User: How can a helical minibinder cover a site that mixes greasy side chains with charged groups and exposed backbone? The target is an ADP-ribosylglycohydrolase family protein from Bacillales, possibly a single domain.

Target: MLYTEPDFIKRVGVIKAYTEITHAHPRAIVGSIICIELLLGLYHDHSLQKSLQDIYQAFQENYRENHPYIREIVHFERIFSDDFFNIERSEILSGGYVVHTLEAAIWSFGNSSTFRDAIIKSVNLGADTDTVASITGSLAGMYFKMDEIPEGWLNQIAVKEEVDIIINAFDQCCSDIAVKNA

Starting binder: SSRRERIERIADIAAEVFEEARRRFPDNPFALIEAAGQIGSIMAPAASRDDDDEVDYDEVRREMREVLERL

Predicted starting complex, target first:
Amino acid sequence: MLYTEPDFIKRVGVIKAYTEITHAHPRAIVGSIICIELLLGLYHDHSLQKSLQDIYQAFQENYRENHPYIREIVHFERIFSDDFFNIERSEILSGGYVVHTLEAAIWSFGNSSTFRDAIIKSVNLGADTDTVASITGSLAGMYFKMDEIPEGWLNQIAVKEEVDIIINAFDQCCSDIAVKNA
Amino acid sequence: SSRRERIERIADIAAEVFEEARRRFPDNPFALIEAAGQIGSIMAPAASRDDDDEVDYDEVRREMREVLERL
Repeated sequence: MLYTEPDFIKRVGVIKAYTEITHAHPRAIVGSIICIELLLGLYHDHSLQKSLQDIYQAFQENYRENHPYIREIVHFERIFSDDFFNIERSEILSGGYVVHTLEAAIWSFGNSSTFRDAIIKSVNLGADTDTVASITGSLAGMYFKMDEIPEGWLNQIAVKEEVDIIINAFDQCCSDIAVKNA
Repeated sequence: SSRRERIERIADIAAEVFEEARRRFPDNPFALIEAAGQIGSIMAPAASRDDDDEVDYDEVRREMREVLERL
């Protein structure tokens, strides 16, 4: 099960395999890793800031400087900044580019105290916002619904379903990577 | 004003449906994440309608509730 697998490299292997069914670009794979690892951190009752710090540290500890994932995570560097949630709304882009979509979703969720507030913020960013709102909804849904994890959940959850939720949210974002890189 | 009111009304519906999902699936966090994500993806187009196009809030509610029926 992905949420009980303690080895980051093994979790990445699962995420990569599922993401590559539809999108093989390393930026899309890194975006999926960040989003799914963030959901896992929230699932384990970590704060958003701790989850982001742990993700960045895991990349630095497990990949050498020239690895494609180290090169690609640089594009997402704003979300790992201590000041990210203080950035003005006008500086948050929300188009179909995977980096902007993930930034917009994390920013909207991180500045919110309720599910309703998170969704409102995501929609108010103004561009093609259905993917942003979907990812924001998933993050906020995970965070605002869980006070305690029922004992039986850990034994019943399939890895495929968890990854499919994120991959489906990213399908549109990944199609826009080629446009941005051209 | 009109856009703000539209977004707030749709957000009320989204929160209502999310609370219903919590009651229906208290032991399944991934069903709730799926529902929450799909609720968000339904809200965004309904909220960003241009002009004075009338939003059918009963249709929005129905569409969001259909997410729960598919889980």

Advisor: It has to bury nonpolar surface without leaving polar groups short of partners. Here, two binder helices lie across a mostly helical site. All structures and binding outcomes are computed estimates, and none has been measured.

User: The first candidate is G40->H, in the binder's second helix, where glycine grazes target I119, A133 and S134. What happens?

Advisor: It is expected to be a much weaker binder, so the start remains the working design. No reliable pose emerges, perhaps because the ring has no room.

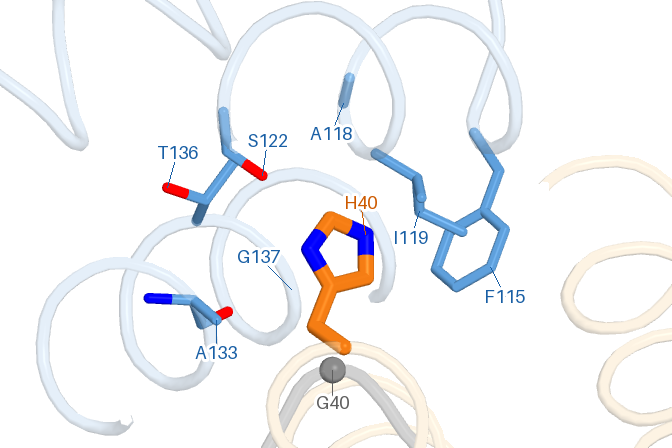
G40->H near target I119, A133 and G137, with the old residue gray, the new one orange and the target blue. These views use one predicted model apiece and draw its polar contacts as dashes; a bond that most other predictions lack is treated as absent in the text.

User: What about I33->A in the same helix? Isoleucine rests against target S138 and M142.

Advisor: The modelled interface improves greatly, and this becomes the working design. Alanine keeps both contacts and adds a backbone hydrogen bond to S138. Binder P29 and F30 now reach target M142, and F30 also meets target L40, although binder I39 leaves target F115. The smaller side chain probably lets the helix settle closer.

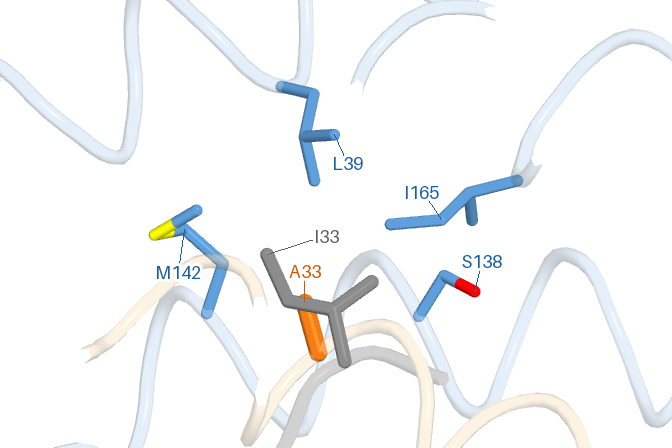
I33->A beside target L39, S138, M142 and I165.

User: Next is D12->E/F30->L. In the first helix, D12 forms a salt bridge with target R116; in the second, F30 contacts target Y3, L40, Y43, M142 and E162.

Advisor: The calculation strongly disfavors the pair, which is dropped. Glutamate only brushes R116, leucine retains just Y3, and binder E8 loses its backbone hydrogen bond to R116. Both the lost salt bridge and the reduced packing could matter, but their shares cannot be separated.

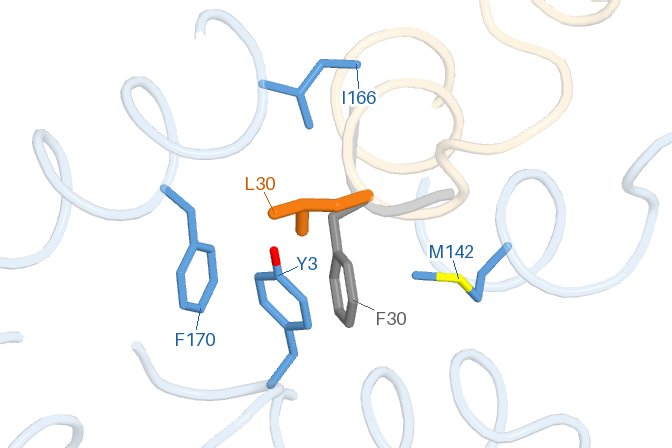
F30->L near target Y3, M142, I166 and F170, with the old binder overlaid on the new pose.

User: And R4->Q, at a first-helix position without consistent target contact?

Advisor: It is predicted to be harmless, but is not adopted. Glutamine merely skims target I120 and N124, apparently too lightly to matter.

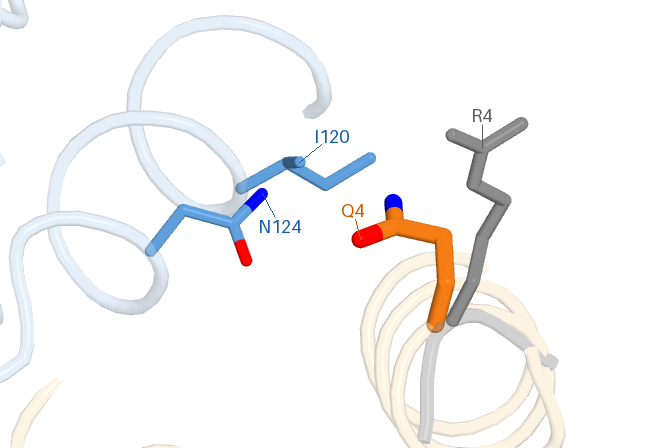
R4->Q near target I120 and N124, with the old binder overlaid on the new pose.

User: E34, in the second helix, leans on target I165. How does E34->L fare?

Advisor: The modelled interface deteriorates, so glutamate stays. Leucine still touches I165, but binder P29 loses target M142. A small shift of the helix may be responsible; the local contact does not explain it.

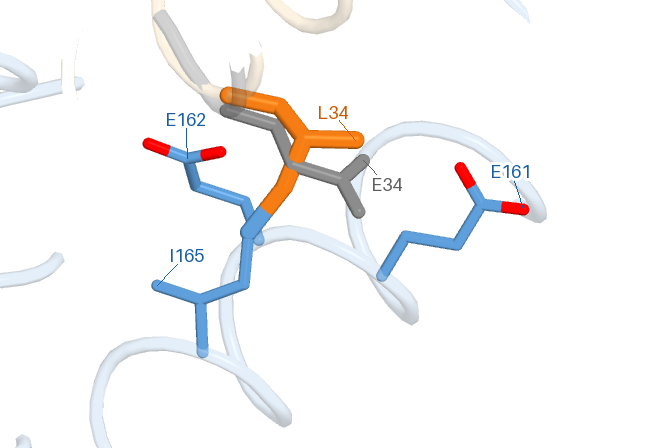
E34->L beside target E161, E162 and I165.

User: What does D27->K do? This aspartate, in the loop between the helices, lies against target P150.

Advisor: Predicted binding is essentially unchanged, as is the working design. Lysine meets target W153 instead, which looks like an even trade.

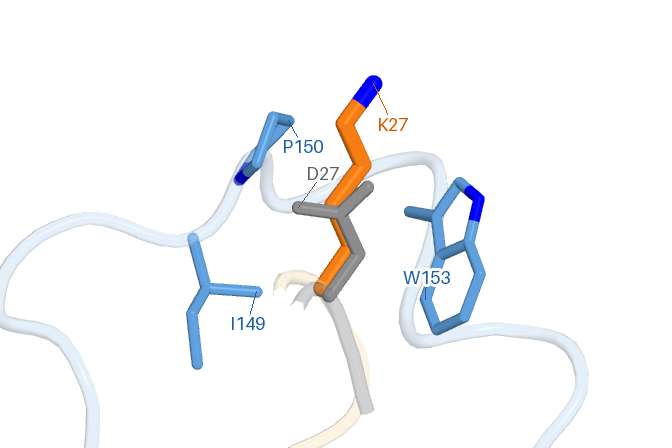
D27->K near target I149, P150 and W153.

User: Consider G37->H, where the second helix makes a backbone hydrogen bond to target S134.

Advisor: This is predicted to be very harmful and is discarded. Histidine presses against target S134 and S138, and binder A33 loses its hydrogen bond to S138. A new salt bridge between binder R22 and target D147 does not compensate. The ring probably props the helices apart.

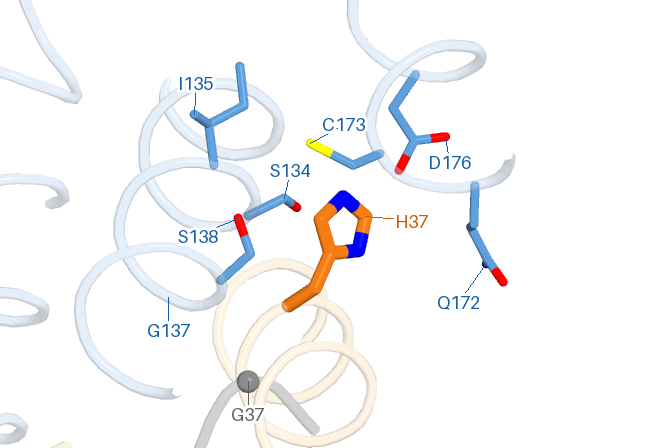
G37->H among target S134, I135, G137 and S138.

User: Farther along that helix, P45 has only glancing contact with target D130. What about P45->R?

Advisor: This candidate is expected to be a stronger binder and becomes the working design. Arginine lies against D130 and forms a salt bridge with it, while binder I39 regains target F115. Pairing with the carboxylate is the likely benefit.

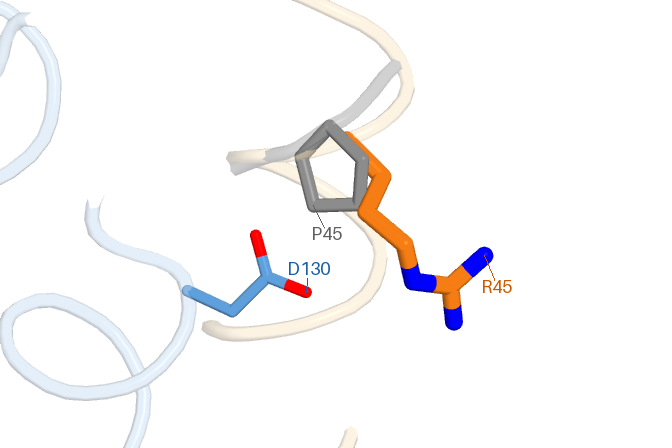
P45->R beside target D130.

User: Now P26->R/M43->V. Loop residue P26 has no regular partner, while M43, in the second helix, covers target I119, I120 and V123.

Advisor: The calculation favors the pair, and both substitutions are carried forward. Arginine reaches target M146, valine keeps only I119, and binder A11 loses target R116. The added loop contact or a more compact fit at position 43 could be responsible, but neither is tested alone.

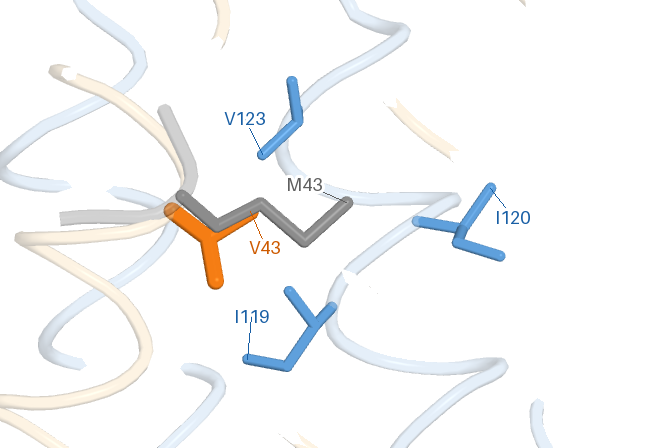
M43->V facing target I119, I120 and V123.

User: A14, in the first helix, just reaches target F115. Does A14->F change anything?

Advisor: Weaker binding is predicted, so alanine remains. The ring contacts target F115 and I119, and binder A11 regains target R116. However, binder A15, I39 and A44 lose target R116, F115 and D130, respectively. Bulk in one place seems to unsettle packing elsewhere.

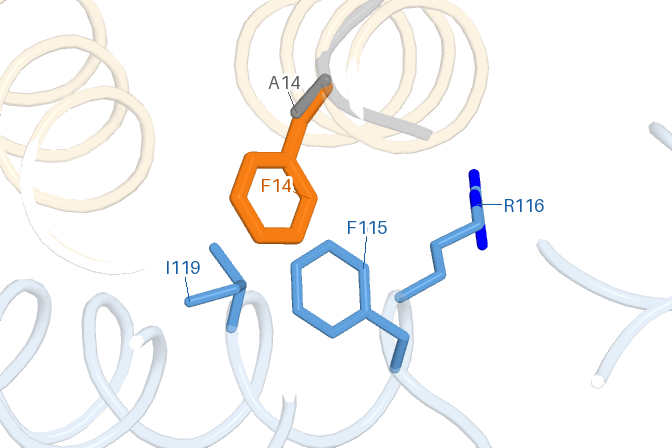
A14->F near target F115, R116 and I119, with the old binder overlaid on the new pose.

User: What of A33->S? Alanine touches target S138 and M142, with a backbone hydrogen bond to S138.

Advisor: The calculation is indifferent, and alanine is kept. Serine preserves that bond and the M142 contact, adding a hydrogen bond to the backbone of S138. Compared with isoleucine, small size appears to be what counts.

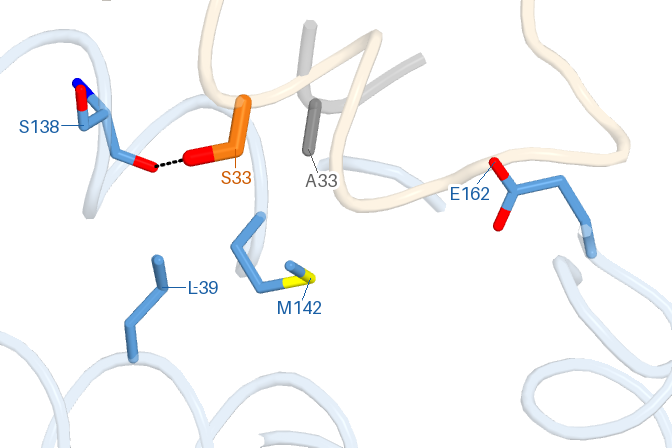
A33->S beside target L39, S138, M142 and E162.

User: In the loop, D27 now only grazes target P150, and N28 has no stable contact. How about D27->F/N28->F?

Advisor: The modelled interface holds level, so neither is retained. F27 lies against target P150 and W153, and F28 against target N155. These contacts may be too exposed to contribute much.

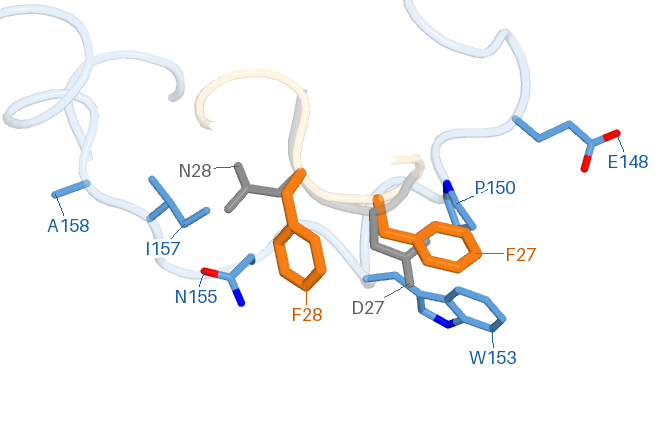
D27->F/N28->F near target P150, W153 and N155.

User: Take E8->T/E34->P. In the first helix, E8 lightly touches target R116, while E34 still rests on target I165.

Advisor: A much weaker binder is expected, and the pair is set aside. Threonine also skims R116, and proline contacts target E162 and I165, but binder P29 loses target M142. Proline lacks a backbone NH and may distort the helix, though its effect is not isolated.

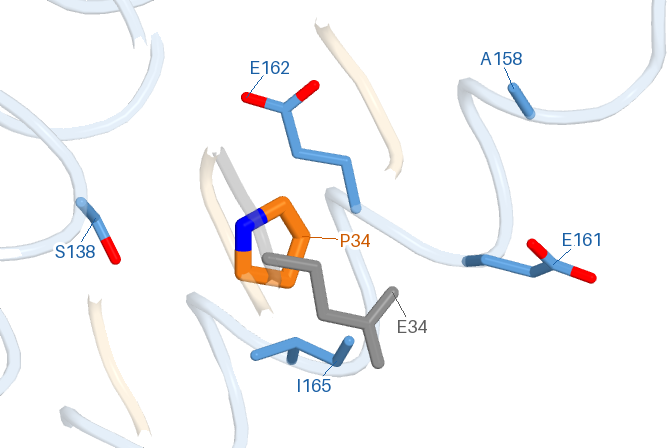
E34->P near target S138, E161, E162 and I165.

User: And G40->A, where glycine sits just within reach of target I119, A133 and S134?

Advisor: The substitution is predicted to be harmless, with no gain, so glycine stays. Alanine nestles against I119 and A133. There seems to be room for a methyl group, though not for histidine.

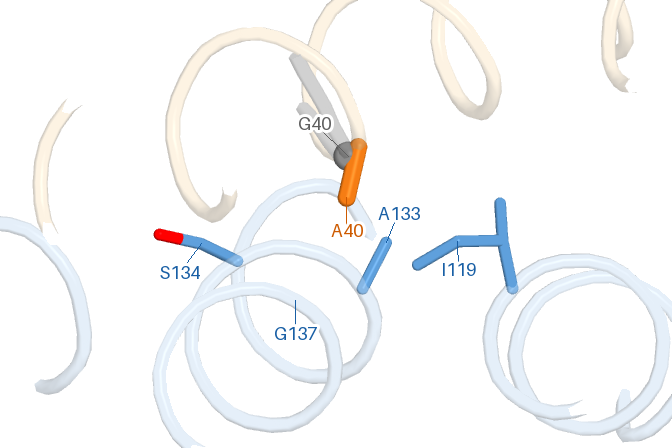
G40->A among target I119, A133, S134 and G137.

User: F18, in the first helix, sits against target F115, G141 and F144. What does F18->Y bring?

Advisor: Expected binding is about the same, and phenylalanine remains. Tyrosine keeps those contacts and hydrogen-bonds to the backbone of target G141 and K145. The bonds may only repay the cost of taking its hydroxyl out of water.

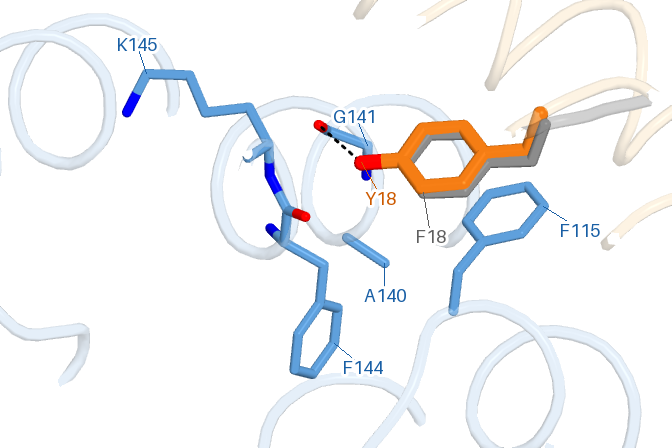
F18->Y beside target F115, G141, F144 and K145.

User: How does A11->I/E34->Q compare? A11, in the first helix, contacts target I120, and E34 contacts target I165.

Advisor: It is disfavored by the calculation and not kept. Isoleucine spreads across target R116, I119 and I120, glutamine retains I165, and binder F30 and R45 add packing with target I166 and D130, respectively. These gains do not explain the result. Every candidate replacing E34 fares worse, which makes glutamine a suspect, but isoleucine could contribute.

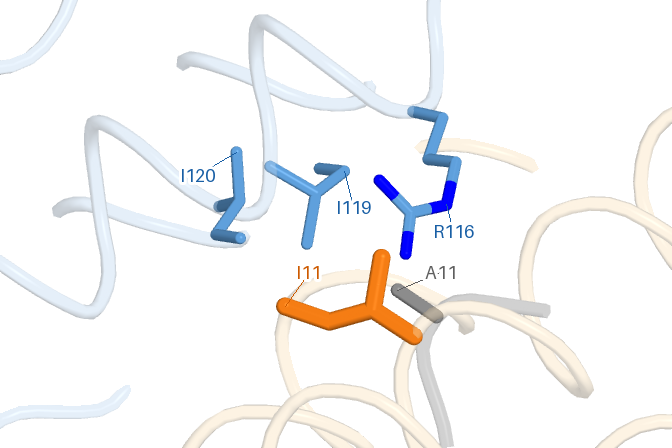
A11->I facing target R116, I119 and I120.

User: Which design comes out best overall?

Advisor: The one carrying P26->R/I33->A/M43->V/P45->R. Its interface is confidently modelled, and it is expected to be a much stronger binder than the start.

Final binder: SSRRERIERIADIAAEVFEEARRRFRDNPFALAEAAGQIGSIVARAASRDDDDEVDYDEVRREMREVLERL

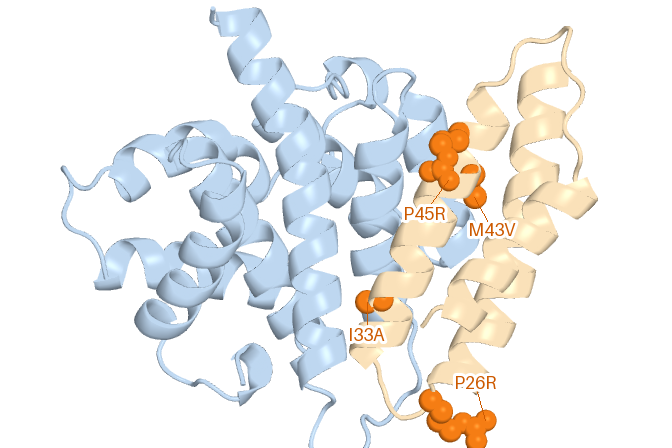
The final complex, with the target pale blue, the binder pale orange and the substituted side chains as orange spheres.

User: So what does this target want from a binder?

Advisor: The predictions favor small residues where the second helix passes close to the target: alanine or serine at 33, glycine at 37, and glycine or alanine at 40. Aromatic rings flank them, with binder F30 against target Y3, L39, L40, Y43 and M142, and phenylalanine or tyrosine at 18 against target F115, G141 and F144. Matched charges are also favored, pairing binder D12 with target R116 and binder R45 with target D130. Binder R26 and V43 are supported only as a pair.

The calculations argue against histidine at binder positions 37 and 40, phenylalanine at 14, and replacing E34. They favor keeping the helices closely seated over simply adding contacts.